The site on this fructose-bisphosphate aldolase from leotiomyceta (possibly a single domain of it) poses a mixed chemical problem. Leucine-rich strands lie beside a helix bearing glutamate and arginine, so a nanobody must cover nonpolar surface while accommodating charges and exposed backbone. Every structure here is computed, and each effect on binding is a judgment drawn from a model's assessment of the interface, not a measurement.

Target: MSYNVYLIMSTGMPRDHHALFVETNPATGSGHIYQVTGNIQNGMVFEDKPGEPPDQQPTFHGKTLLGSVRGDYEKAFKDVCLGTEPPKKQFDGPRRLYPTDPIRRCQEWTAEAIRALSSAGILL

Starting nanobody: EVQLVESGGGVVQPGGSLRLSCAASGFTDDPLFSYWYRQAAGIERELIASINSNGNTIYVDSVKGRFTISRDNSENTMYLQMNSLRAEDTGLYYCARFYVTSGGYYTIDFYWGQGTLVTVSS

Computed backbone of the complex, before any changes:
Amino acid sequence: MSYNVYLIMSTGMPRDHHALFVETNPATGSGHIYQVTGNIQNGMVFEDKPGEPPDQQPTFHGKTLLGSVRGDYEKAFKDVCLGTEPPKKQFDGPRRLYPTDPIRRCQEWTAEAIRALSSAGILL
Amino acid sequence: EVQLVESGGGVVQPGGSLRLSCAASGFTDDPLFSYWYRQAAGIERELIASINSNGNTIYVDSVKGRFTISRDNSENTMYLQMNSLRAEDTGLYYCARFYVTSGGYYTIDFYWGQGTLVTVSS
């Protein structure tokens, strides 16, 4: 058994929010979401949860099929996501706390997680 | 600047074969994933095959055993060998590439070709 994995884009500011979605029920389009939430004033946190079909959500902006995972994916997938540190607090009001580091938000975390999942042989 | 160009489409009888090519130009990095999609009239574009940077391949059930994705990184070219073609394989075939690139921070980029038409008719 295998499940499709999508990059989900939803409305956000200043850029779209990105999340990973594993479609575990192709008949309904539901599955499991993996993402970071919050902001870089306070730091972001990892979240995984069951999800309704992304294209039925009011903030939905698009989805892109990335590849697939095997049916026993869940622990390994989550472990890699947890190993990808969420974006830290990077601002104190208008001031950058780490001025030499690139800014990291949800899109950067998501790209890192995709690369890590592919490198680990989990995202095929 | 960057460009993906499909070729090799045409008209073929059921049971025949075609080989599609996807030539890439202007890219400075290798993609994380490369894909073939197809779109039949009145249907959404569907993934049919993929190959990742490690060479692992995935096929949807309807093409398994009939289609083979491959690549030649030295020529920046990806291929789709299509055998035992059926009428339901008729459609516009697109190649696509997915990148995670660094230009000071990581970005996700997805590129599409223009498509090449495959018609399977008796």

Numbering is sequential along each chain, not by an antibody scheme. Each round modifies the template, the best design so far.

Round 1 makes Y106N in CDR3, where the tyrosine lies against the target's helix at Ala111, Glu112 and Arg115. The substitution is predicted to be neutral, and the template stays. Asn106 finds no steady partner, but binder Asn54 gains a hydrogen bond to the backbone of target Ser118, which may compensate.

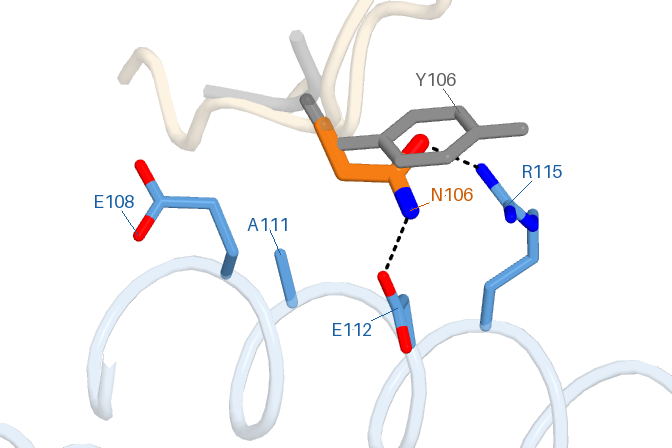
Y106N, with the old side chain gray, the new one orange, and target Glu108, Ala111, Glu112 and Arg115 blue. Only one of the repeated predictions is pictured each time, with dashes for its possible hydrogen bonds; the description keeps to bonds found in a majority of the models.

Round 2 tries F98L+V100L+F110I in CDR3. Phe98 contacts target Leu66 and Ile114, Val100 meets target Ala111 and Arg115, and Phe110 covers target Thr64. The variant underperforms in silico. It cannot be placed reliably; lost aromatic surface may matter, but no substitution is isolated.

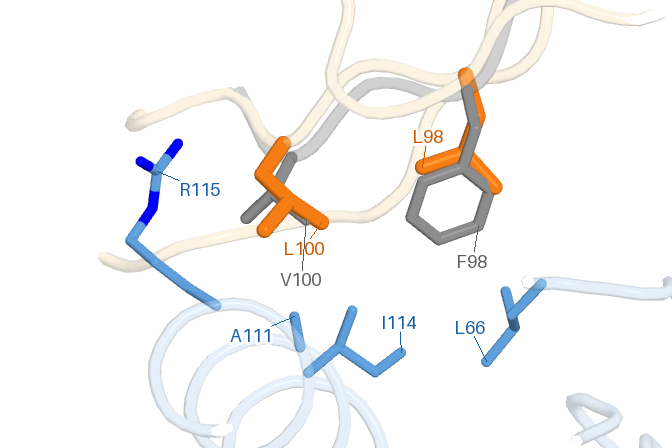
V100L and F98L beside target Leu66, Ala111, Ile114 and Arg115.

Round 3 is Y35F+Y106A+F110N. Tyr35 in CDR1 rests on target Leu66 and hydrogen-bonds to its backbone, while Tyr106 and Phe110 meet the target's helix and Thr64. The combination is predicted to weaken binding. Its docking is uncertain, plausibly because a hydroxyl and two rings disappear together.

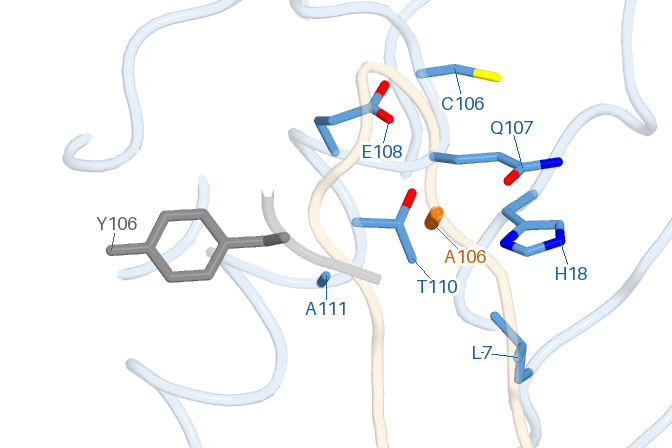
Y106A laid onto the template's pose, near target Leu7, His18, Glu108 and Ala111.

Round 4 introduces L32E+N52S+I58L. Leu32 in CDR1 touches target Ser118; in CDR2, Asn52 grazes target Leu123 and Leu124, and Ile58 meets target Ser68. The set is predicted to be deleterious. No dependable arrangement emerges, so contacts cannot explain why.

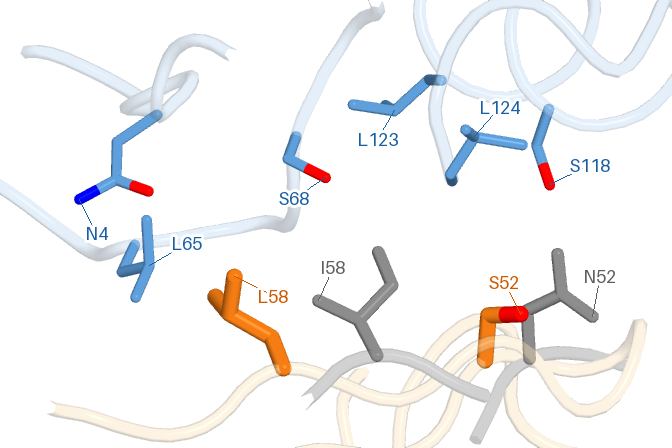
I58L and N52S near target Leu65, Ser68, Leu123 and Leu124.

Round 5, F98W, enlarges the ring facing target Leu66 and Ile114. This is predicted to diminish binding. The new geometry is unresolved, but an indole may be too bulky between strand and helix.

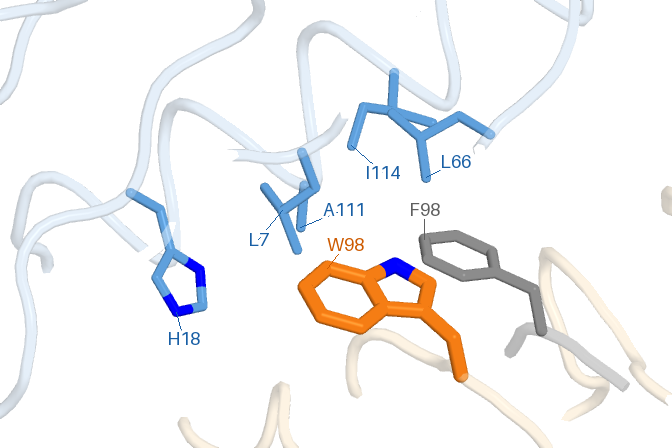
F98W among target Leu7, His18, Leu66, Ala111 and Ile114.

Round 6, Y35I, replaces the tyrosine bonded to the backbone of target Leu66. It underperforms in silico. The complex is poorly defined, perhaps because isoleucine offers neither a flat ring nor a hydroxyl.

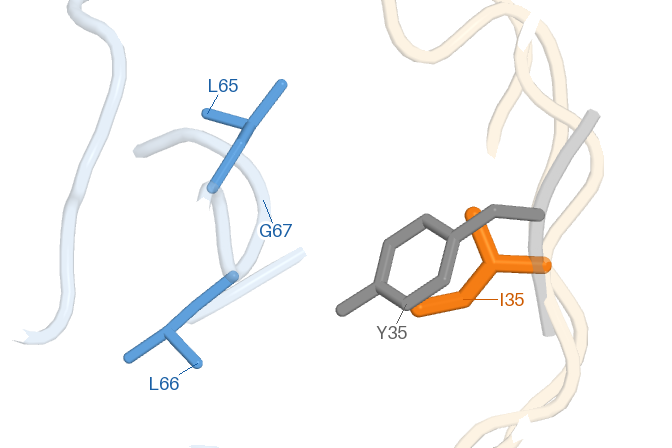
Y35I beside target Leu65, Leu66 and Gly67.

Round 7 tests Y35V at the same contact with target Leu66. Valine is predicted to weaken binding. Placement is again doubtful, suggesting that short, branched side chains cannot reproduce tyrosine's reach to the strand.

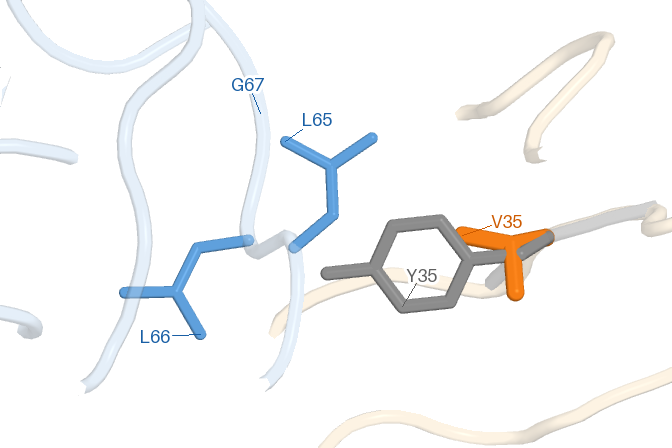
Y35V overlaid on the template's pose, with target Leu65, Leu66 and Gly67.

Round 8 makes F33L in CDR1, where phenylalanine leans on target Leu123. The substitution is predicted to boost binding greatly, and this design becomes the template. Leu33 contacts target Leu66 instead, and binder Phe98 gains target Leu7 and Thr64. The smaller side chain probably lets both loops settle against the strands.

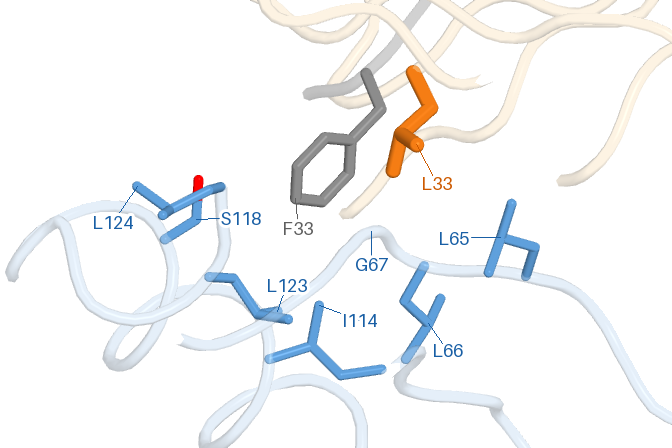
F33L among target Leu65, Leu66, Ile114, Leu123 and Leu124.

Round 9 combines L33F+N54G+N56H. Leu33 sits on target Leu66; in CDR2, Asn54 has no stable partner and Asn56 meets target Leu124. The variant underperforms in silico. Phe33 touches target Leu66 and Leu123, Gly54 stays free, and His56 retains target Leu124. Binder Tyr35, Asn52 and Tyr105 add contacts, yet Phe98 loses target Thr64, hinting that the restored ring disturbs the fit on the strands.

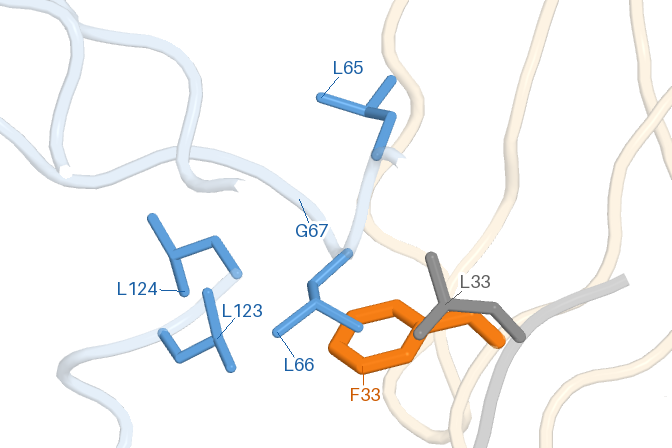
L33F near target Leu66, Leu123 and Leu124.

Round 10 applies N56H+G103R+Y106W. Asn56 touches target Leu124, Gly103 in CDR3 has no lasting contact, and Tyr106 covers target Ala111, Glu112 and Arg115. The set is predicted to strengthen binding and is carried forward. His56 and Trp106 keep the same partners, and Arg103 remains unengaged. Binder Tyr35 gains target Leu65, while Tyr105 loses target Glu108. The broader indole may cover the helix better, though the credit cannot be divided.

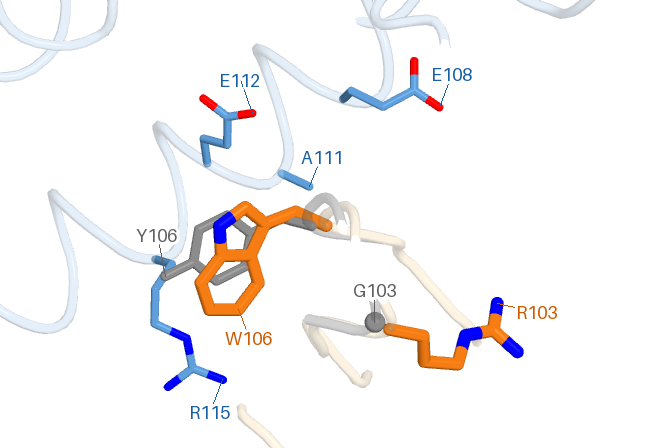
Y106W and G103R with target Glu108, Ala111, Glu112 and Arg115.

Round 11 is L33F+S34M+N52S. Leu33 contacts target Leu66, its neighbor Ser34 has no steady partner, and Asn52 brushes target Leu124. Together they are predicted to be strongly deleterious. No reliable complex results. Phe33 is a plausible cause given round 8, but the others may contribute.

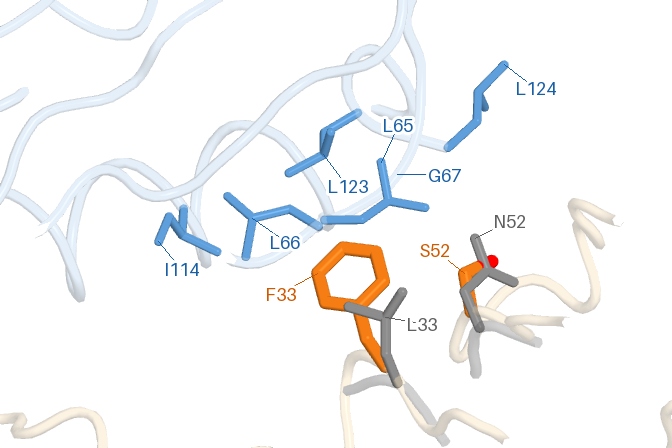
L33F and N52S near target Leu66, Ile114, Leu123 and Leu124.

Round 12 makes S102K at a CDR3 position without sustained target contact. It is predicted to be beneficial and joins the template. Lys102 has no steady partner either, but binder Tyr105 now hydrogen-bonds to the backbone of target Pro102 and lies along target Ile103 and Arg104. The effect seems indirect, perhaps through the shape of CDR3.

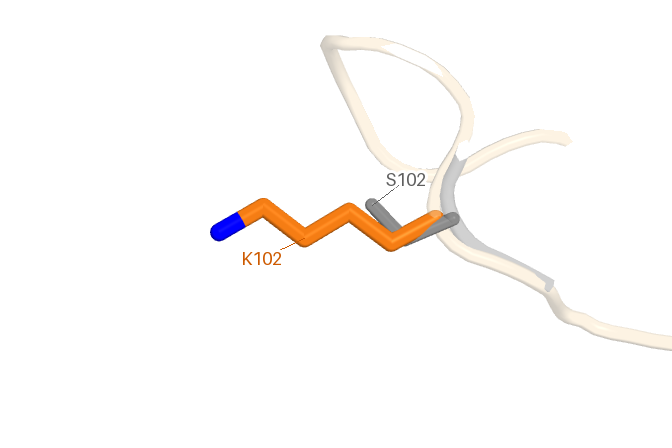
S102K, with no target residue close enough to be drawn.

Round 13 tries L32V+L33W+W106S. Leu32 skims target Ile114 and Ser118, Leu33 meets target Leu66, and Trp106 covers the target's helix. The variant underperforms by a wide margin in silico. Its orientation is unsettled; crowding at binder position 33 and lost helix coverage are both possible reasons.

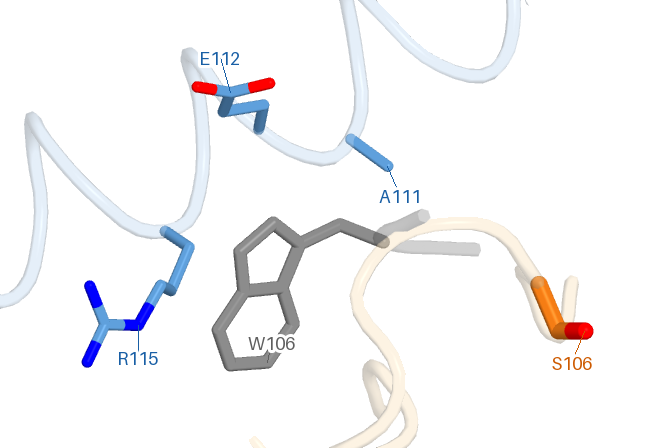
W106S laid onto the template's pose, beside target Ala111, Glu112 and Arg115.

Round 14 introduces L33F+H56N+F98L. Leu33 touches target Leu66, His56 meets target Leu124, and Phe98 spans target Leu7, Thr64 and Leu66. The set is predicted to diminish binding sharply. Phe33 shifts to target Leu123 and Leu124, while Asn56 and Leu98 make only glancing contact. Binder Tyr105 loses its hydrogen bond, although Leu32 and Ile108 gain contacts on the target's helix. A looser hold around target Leu66 is a likely explanation.

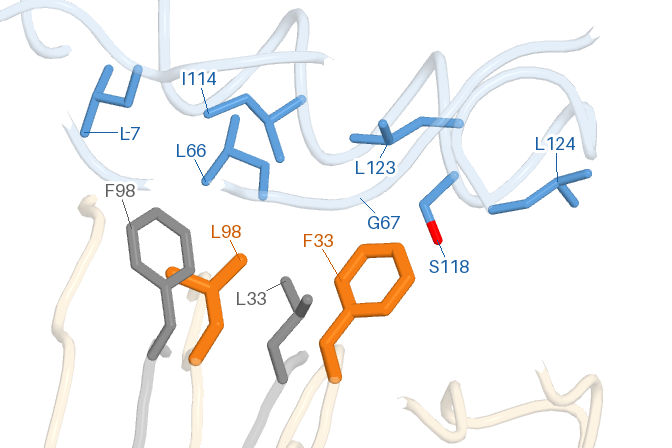
L33F and F98L among target Leu7, Leu66, Ile114, Leu123 and Leu124.

Round 15, W106K, replaces the indole over target Ala111, Glu112 and Arg115. It is predicted to weaken binding severely. The model finds no trustworthy placement. Since asparagine is tolerated here in the starting design, ring loss alone may not explain this: positive charge near target Arg115 could be unfavorable, or this template may depend more on the ring.

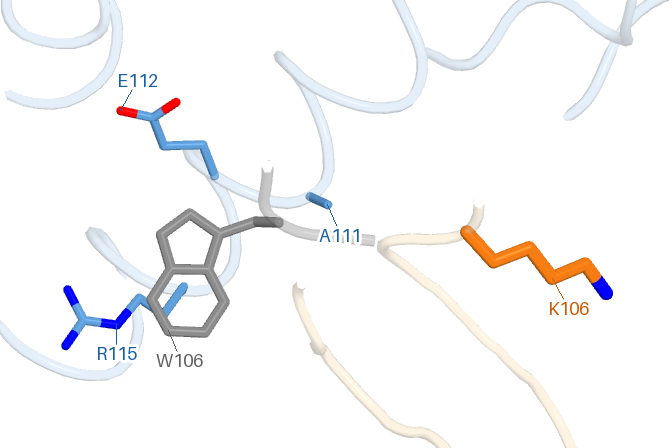
W106K overlaid on the template's pose, with target Ala111, Glu112 and Arg115.

Round 16 makes I58R, where isoleucine now rests against target Leu65 and Gly67. The substitution is predicted to be highly deleterious. Arg58 keeps target Gly67 and hydrogen-bonds to target Ser68, but leaves target Leu65, and binder His56 loses target Leu124. The new polar bond apparently cannot repay the lost nonpolar contact.

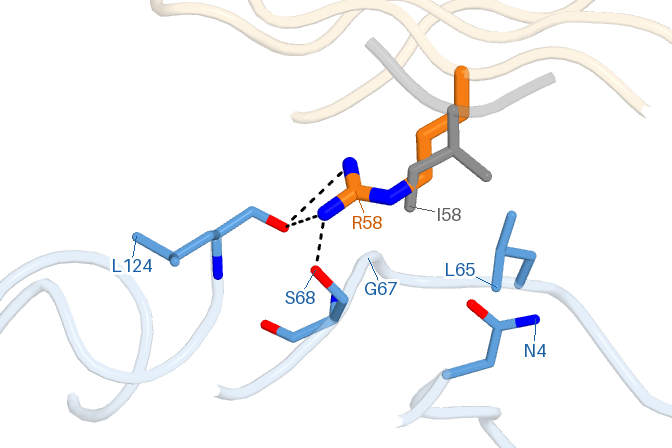
I58R near target Asn4, Leu65, Gly67, Ser68 and Leu124.

The best design is the template from round 12, carrying F33L+N56H+S102K+G103R+Y106W. It far outperforms the start in silico, and its interface is confidently predicted.

Final nanobody: EVQLVESGGGVVQPGGSLRLSCAASGFTDDPLLSYWYRQAAGIERELIASINSNGHTIYVDSVKGRFTISRDNSENTMYLQMNSLRAEDTGLYYCARFYVTKRGYWTIDFYWGQGTLVTVSS

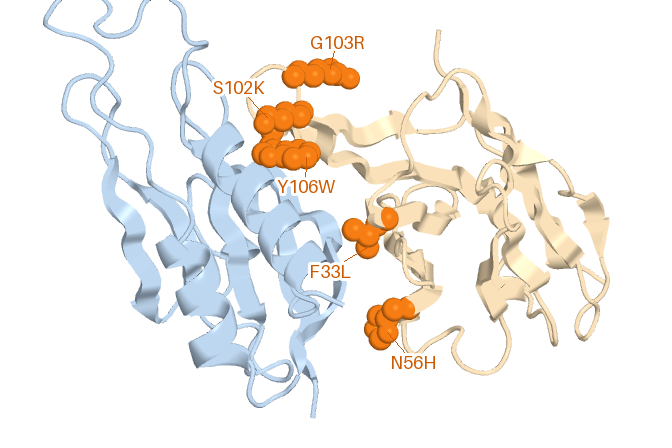
The final complex, with the target pale blue, the binder pale orange, and side chains that differ from the start as orange spheres.

The predictions favor a closely fitted nonpolar surface over the target's strands. On the binder, that means leucine at 33 against target Leu66, phenylalanine at 98 across target Leu7, Thr64 and Leu66, and Leu47 and Ile58 against target Leu65. They favor tyrosine at 35, which hydrogen-bonds to the strand backbone, at target Leu65 in the final model.

Binder Val100, Trp106 and Ile108 cover the helix around target Ala111, and His56 meets target Leu124, although neither Trp106 nor His56 is shown to improve on its starting residue alone. Binder Tyr105 holds the target's Pro102 loop, apparently helped by lysine at binder position 102.

The predictions disfavor aromatic bulk at binder position 33, short branched residues at 35, tryptophan and probably leucine at 98, arginine at 58 and lysine at 106. Added contacts or hydrogen bonds appear to be a poor trade when they cost the fit against the strands.